A tyrosine sits on a helix of the addiction module toxin RelE, its ring surrounded by a largely acidic surface. That patch is the site for the binder studied here, a nanobody.

The target sequence is: MSEASGYKPIVWVASTKRDLKEMPEDIQDEVGYALEQVQRGETPDSAEPLHGKLSGVFEIKADDEDGATYRTIYTTKIGDVIYALDAFKKKSKTGLSTPKTDLDRVEQRLKWAREHHAKQK

The starting nanobody is: QVQLVESGGGLVQVGGSLRLSCVVSGSIRRKSVMGWYRQAPGKRREMVADIFGSDRTFYAGSVKGRFTISRDNAKKTSYLQMNNVKPEDTGVYYCRLFQGETYWGQGTQVTVSS

Folding the sequences together gives this model.
Amino acid sequence: MSEASGYKPIVWVASTKRDLKEMPEDIQDEVGYALEQVQRGETPDSAEPLHGKLSGVFEIKADDEDGATYRTIYTTKIGDVIYALDAFKKKSKTGLSTPKTDLDRVEQRLKWAREHHAKQK
Amino acid sequence: QVQLVESGGGLVQVGGSLRLSCVVSGSIRRKSVMGWYRQAPGKRREMVADIFGSDRTFYAGSVKGRFTISRDNAKKTSYLQMNNVKPEDTGVYYCRLFQGETYWGQGTQVTVSS
Repeated sequence: MSEASGYKPIVWVASTKRDLKEMPEDIQDEVGYALEQVQRGETPDSAEPLHGKLSGVFEIKADDEDGATYRTIYTTKIGDVIYALDAFKKKSKTGLSTPKTDLDRVEQRLKWAREHHAKQK
Repeated sequence: QVQLVESGGGLVQVGGSLRLSCVVSGSIRRKSVMGWYRQAPGKRREMVADIFGSDRTFYAGSVKGRFTISRDNAKKTSYLQMNNVKPEDTGVYYCRLFQGETYWGQGTQVTVSS
């Protein structure tokens, strides 16, 4: 309750929390702390904004020791909560900079987050 | 399995200095975050300082420039150097370890007297 005065709650969309928990421990720790920074109203160094249809959405990048890149997608632009939209390992180092299937999934979850917030009114 | 033990609390005069220590028993993950939090009577526990395994630090605005956090990974220990203490620094100071979940020490009392 009053912890919320310094910490925004996280709403985990779909399988995002489970997906993050299945990642390597180092990734879980790095992303977990970055999300805690977001809960305090900060923008982590590892966070970058997305653009276009996903304006207002951010991604946290975390690399494991083998160089594999993991992404955690969130937004703070919907209400006074953080919606954690997606967490995934980047499948390809070559090809498209942002795979269409990942973009489509995030966009659908962003729509769900907006509807969820509208119902909380 | 993971336990945190704080030490170094006590009475300190306004403007004085105090050094807190926290020793972790058990496993520490490479990207763990060690930190110090405090709670004054009737108030919520608040972050004071955090330190990453890479030694990157973050401080609450109220202590910036006065407190310094450090860690010794070989000894599994974090330190909070408290300088130029003020009455509002009075409270119970808790060591924190974050690695997948949060672990807390039992707390050590710091009392700033005039």

Numbering runs sequentially along each chain and follows no antibody scheme. All structures and outcomes here are predictions, and none comes from an experiment. The tyrosine is the target's Tyr33, flanked by Glu25, Asp26, Asp29, Glu30 and Glu36. Every substitution is made in the nanobody, and each trial is compared with the incumbent, the best design so far.

What does Arg29→Val do in CDR1, where the arginine packs against the target's Glu25 and forms salt bridges with Glu25 and Asp29? The design ranks far worse, and the starting sequence remains the incumbent. No reliable binding pose emerges. Valine is short and uncharged, so it probably can neither reach nor complement those carboxylates.

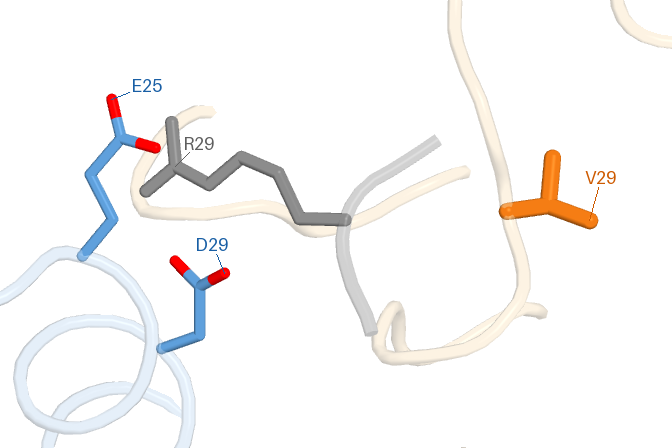
Arg29→Val laid onto the earlier pose near Glu25 and Asp29, with the old side chain gray, the new one orange and target residues blue. Here and below, any dashes link polar atoms that lie close in one sampled model; the text counts only contacts that most of the models share.

How does Ser54→Gly + Phe98→Met fare, when the CDR2 serine has no lasting target contact and the CDR3 phenylalanine rests on the target's Asp29, Gly32 and Tyr33? It ranks better, and both substitutions are carried forward. Gly54 makes no steady contact either, while Met98 lies against Gly32, Tyr33 and Glu36. The binder's Tyr37 gains a hydrogen bond to Glu36, and its Phe52 shifts from Tyr33 to Glu30. A flexible methionine may settle more easily on the helix, or glycine may relax CDR2; this trial cannot separate them.

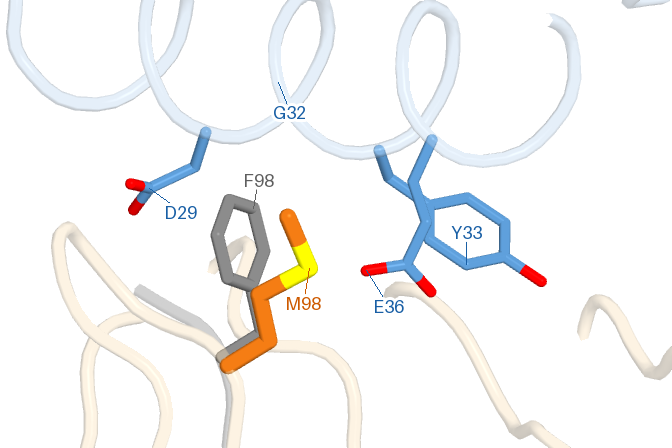
Phe98→Met with the target's Asp29, Gly32, Tyr33 and Glu36.

Can Arg29→Tyr stand in for the arginine that pairs with the target's Glu25 and Asp29? Predicted affinity decreases, and the incumbent stays. Tyrosine packs on Glu25 and hydrogen-bonds to it, but the salt bridges at this position are gone. Other contacts rearrange, with the binder's Lys31 replacing Arg30 at the target's Glu65. A neutral hydrogen bond seems an incomplete substitute for positive charge.

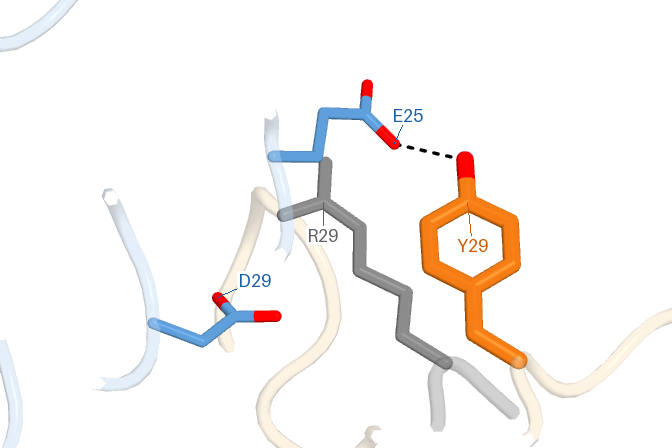
Arg29→Tyr beside the target's Glu25 and Asp29.

What about Asp50→Gly + Phe58→Tyr? Both original residues pack on the target's Tyr33, and Asp50 also hydrogen-bonds to it and pairs with Arg40, though it lies near the like-charged Glu36. This variant ranks far worse and is dropped. It has no dependable pose. Losing the aspartate's polar contacts is a plausible cause, but the added hydroxyl at 58 could contribute.

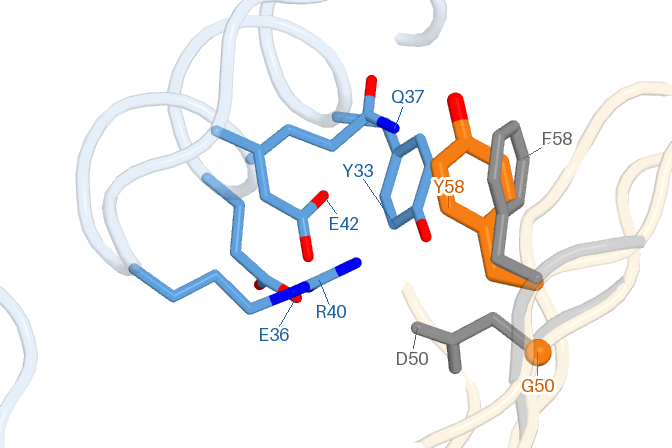
Asp50→Gly + Phe58→Tyr laid onto the earlier pose, with the target's Tyr33, Glu36, Gln37, Arg40 and Glu42.

Where does Phe52→Ile lead, given that this CDR2 ring now leans on the target's Glu30? Predicted affinity increases, and Ile52 joins the incumbent. The isoleucine packs on Tyr33 instead. A compact hydrophobic side chain may fit beside the tyrosine more comfortably than a bulky ring does.

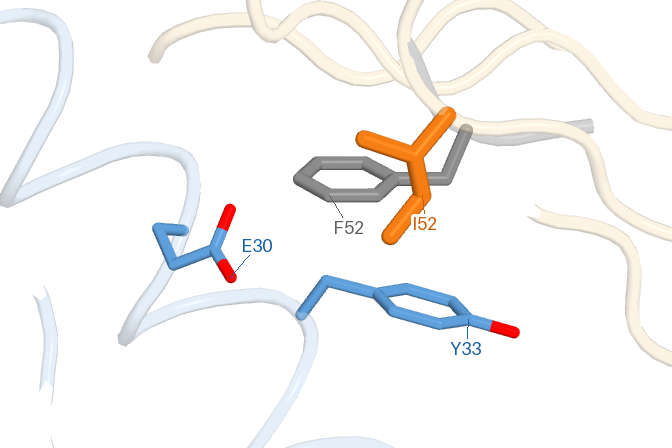
Phe52→Ile with the target's Glu30 and Tyr33.

Does Arg56→Lys matter in CDR2, where the arginine forms a salt bridge with the target's Glu30? The ranking is about the same, so Arg56 stays. Lysine pairs with Asp45 instead, while the binder's Phe58 gains contact with Gln37 and its Met47 leaves Arg40. With acidic partners on either side, either positive residue can apparently find one.

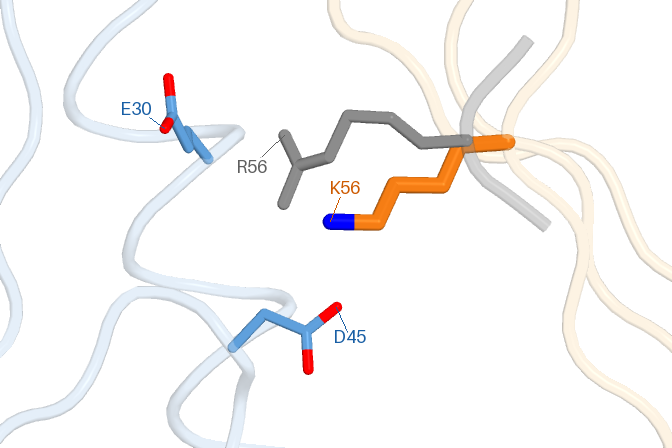
Arg56→Lys with the target's Glu30 and Asp45.

What follows from Arg96→Tyr in CDR3, where the arginine pairs with the target's Glu36 but also sits near the positive Arg40? Predicted affinity decreases sharply, and the substitution is discarded. The nanobody is left without a convincing pose. Any relief from repulsion is probably outweighed by losing the salt bridge, and the ring may also fit poorly.

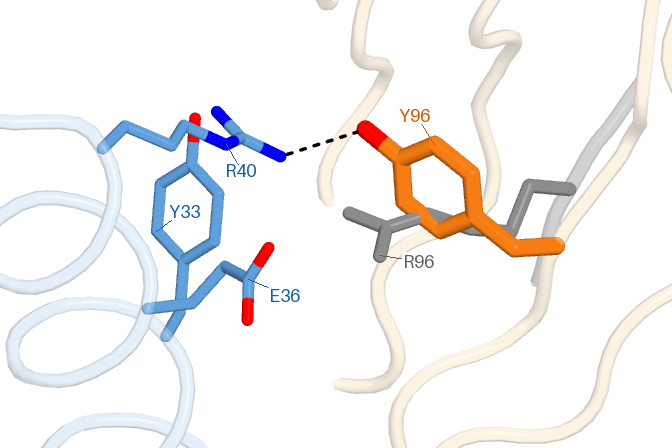
Arg96→Tyr with the target's Tyr33, Glu36 and Arg40.

How does the interface respond to Gly100→Tyr, at a CDR3 position whose backbone hydrogen-bonds to the target's Asp29? The result ranks far worse, and glycine is retained. The tyrosine only grazes Lys21, Gln28 and Asp29, the backbone hydrogen bond disappears, and the binder's Arg30 loses Glu65. Glycine likely permits a close approach or a loop shape that a large side chain prevents.

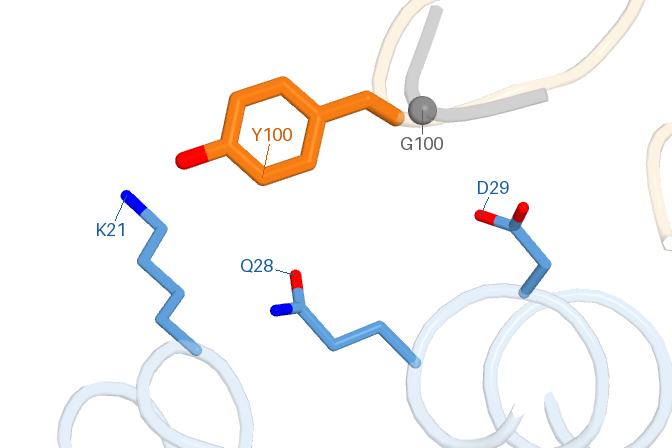
Gly100→Tyr near the target's Lys21, Gln28 and Asp29.

What happens with Ile52→Phe + Phe58→Val, which changes two residues that pack on the target's Tyr33? There is a large decrease in predicted affinity, and the incumbent holds. No trustworthy pose is found. Position 52 regains the ring that ranked below isoleucine, and valine may be too short to cover the tyrosine from 58, but their shares of the loss are unknown.

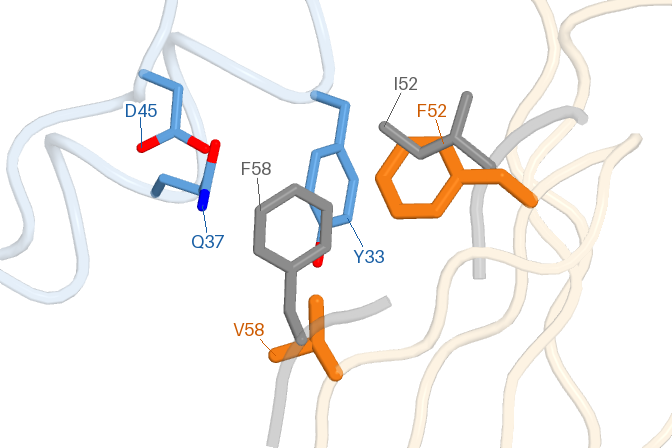
Ile52→Phe + Phe58→Val with the target's Tyr33, Gln37 and Asp45.

And Arg30→Gly + Phe58→Asn, where the CDR1 arginine pairs with the target's Asp26 and Glu65 and the phenylalanine packs on Tyr33? The pair ranks worse and is set aside. Gly30 keeps no regular contact, Asn58 hydrogen-bonds to Tyr33 and Glu42, and the binder's Asp50 loses its salt bridge to Arg40. The new hydrogen bonds apparently do not repay the combined loss of charge and ring packing.

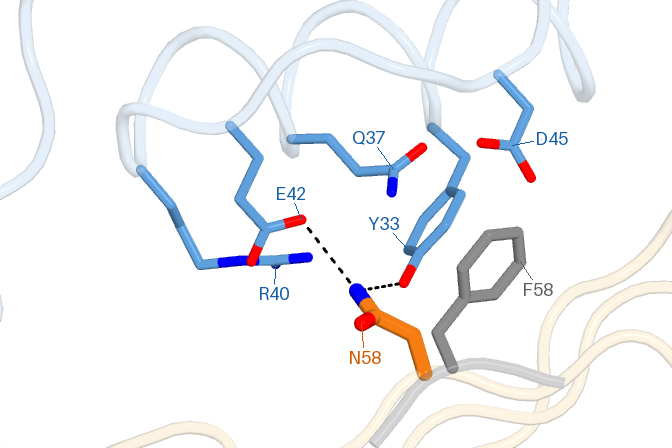
Phe58→Asn with the target's Tyr33, Gln37, Arg40, Glu42 and Asp45.

What does Arg29→Phe make of the arginine's place against the target's Glu25 and Asp29? Predicted affinity decreases, so Arg29 remains. The ring just brushes Glu25, and salt bridges vanish elsewhere too: the binder's Arg30, Lys31 and Asp50 part from Asp26, Glu30 and Arg40 respectively. Together with valine and tyrosine, this suggests that the position needs charge, which bulk cannot replace.

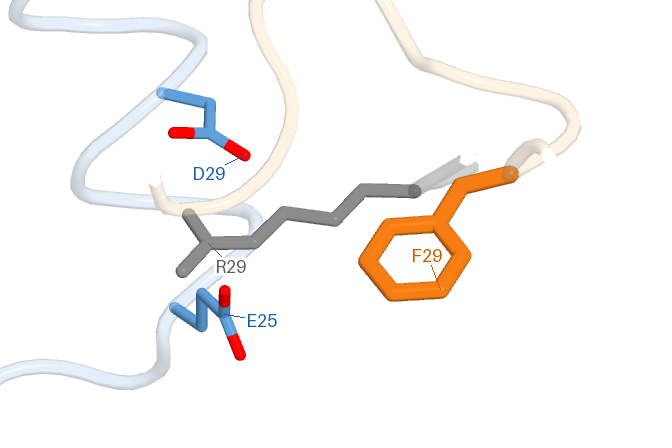
Arg29→Phe beside the target's Glu25 and Asp29.

Does Lys31→Arg make a difference in CDR1, where the lysine packs on the target's Asp26 and pairs with Glu30? This design ranks better and becomes the incumbent. Arg31 packs against and forms salt bridges with both Asp26 and Glu30, and it hydrogen-bonds to the backbone of Asp63. The binder's Phe58 also gains contact with Asp45. The broad guanidinium group can donate hydrogen bonds in several directions, which probably suits this cluster of acceptors.

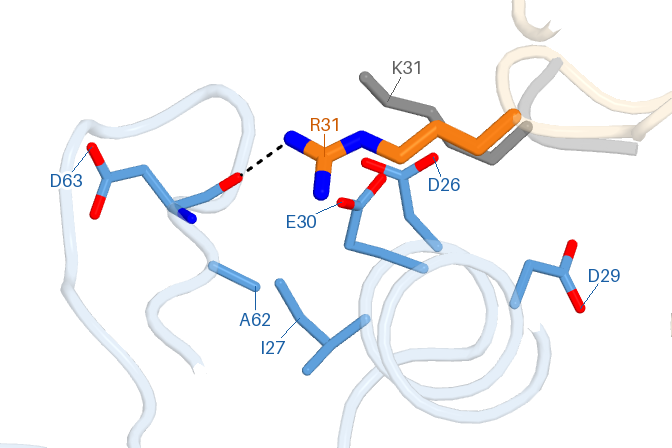
Lys31→Arg among the target's Asp26, Ile27, Asp29, Glu30, Ala62 and Asp63.

With Arg31 in place, what does Ile52→Phe do alone to a position that packs on the target's Tyr33? It ranks worse, and isoleucine is kept. The ring touches both Glu30 and Tyr33, but the binder's Arg31 loses its salt bridge to Asp26 and its packing on Glu30. Phenylalanine may crowd its neighbor, so touching more of the target need not help.

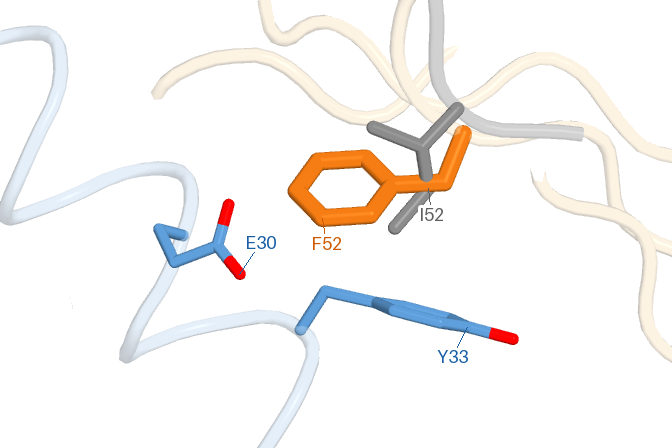
Ile52→Phe with the target's Glu30 and Tyr33.

What comes of Phe58→Leu + Arg96→Gln, when the ring lies across the target's Tyr33, Gln37 and Asp45 and the arginine pairs with Glu36? Predicted affinity decreases steeply, leaving the incumbent in place. The complex has no credible pose. As with tyrosine at 96, losing the positive charge is a likely cause, although leucine's smaller surface may share the blame.

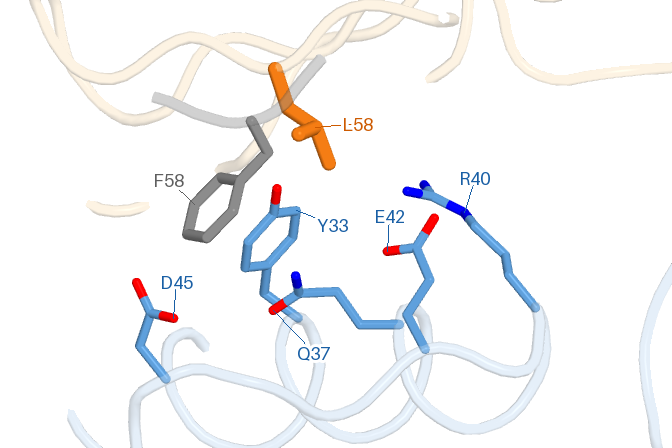
Phe58→Leu with the target's Tyr33, Gln37, Arg40, Glu42 and Asp45.

How does Arg29→Gln + Phe58→Tyr compare, altering both the partner of the target's Glu25 and Asp29 and the ring on Tyr33, Gln37 and Asp45? It ranks worse, and neither substitution is kept. Gln29 hardly reaches Glu25, Tyr58 retains only Tyr33, and the binder's Arg30 loses Asp26. The result fits a need for charge at 29 without isolating it. Because Tyr58 allows a pose here, Asp50→Gly becomes the likelier cause of the earlier lost pose, though the backgrounds differ.

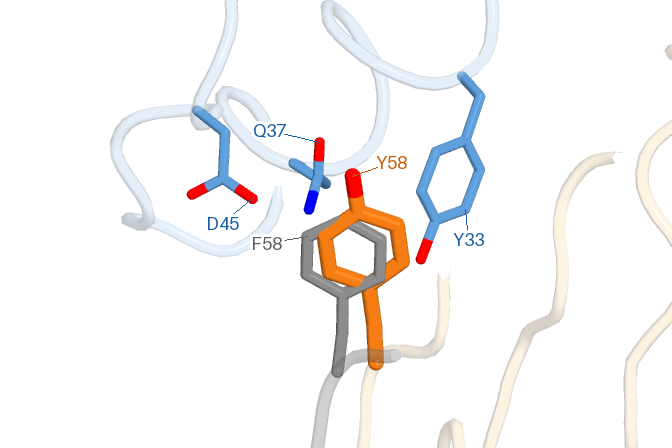
Phe58→Tyr with the target's Tyr33, Gln37 and Asp45.

What does Met98→Phe do, returning the original ring to a position that now packs on the target's Gly32 and Tyr33? Predicted affinity is essentially unchanged, and Met98 stays. Phenylalanine keeps those contacts and adds Asp29, while the binder's Arg44 gains a hydrogen bond to the target's Ser5. Either hydrophobic residue seems to serve here, so the earlier gain from Ser54→Gly + Phe98→Met cannot safely be credited to methionine.

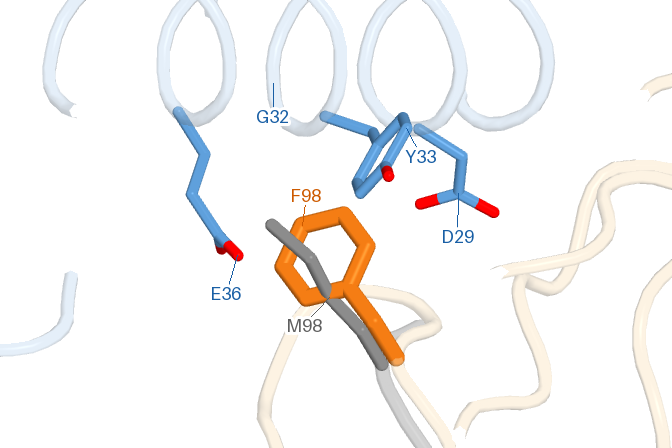
Met98→Phe with the target's Asp29, Gly32, Tyr33 and Glu36.

The best design overall carries Lys31→Arg + Phe52→Ile + Ser54→Gly + Phe98→Met. It ranks far better than the start, and its interface is predicted with confidence.

Its sequence is: QVQLVESGGGLVQVGGSLRLSCVVSGSIRRRSVMGWYRQAPGKRREMVADIIGGDRTFYAGSVKGRFTISRDNAKKTSYLQMNNVKPEDTGVYYCRLMQGETYWGQGTQVTVSS

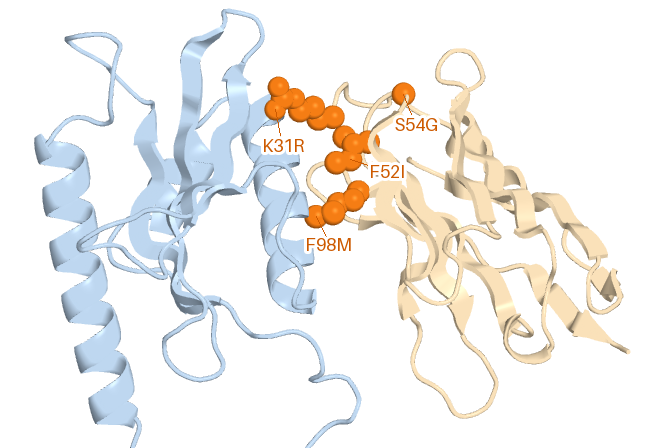
The whole final complex, with the target pale blue, the binder pale orange and the side chains that differ from the start as orange spheres.

What, then, does this target want? The predictions favor long, positive side chains facing its acidic surface: the binder's Arg29 at Glu25 and Asp29, Arg31 at Asp26 and Glu30, and Arg96 at Glu36. Arginine is preferred to lysine at 31, while either serves at 56. Arg30, which pairs with Asp26 and Glu65, also looks useful, though it is never changed alone.

Around the target's Tyr33, they favor fitted hydrophobic packing, with isoleucine at binder position 52 and methionine or phenylalanine at 98. Every variant that replaces Phe58 or the hydrogen-bonding Asp50 ranks worse, so both are sensible to keep, although each such variant has a second substitution. The predictions argue against neutral residues at 29 and 96, a phenylalanine ring at 52, and bulk at 100, where glycine lets the backbone meet the target's Asp29.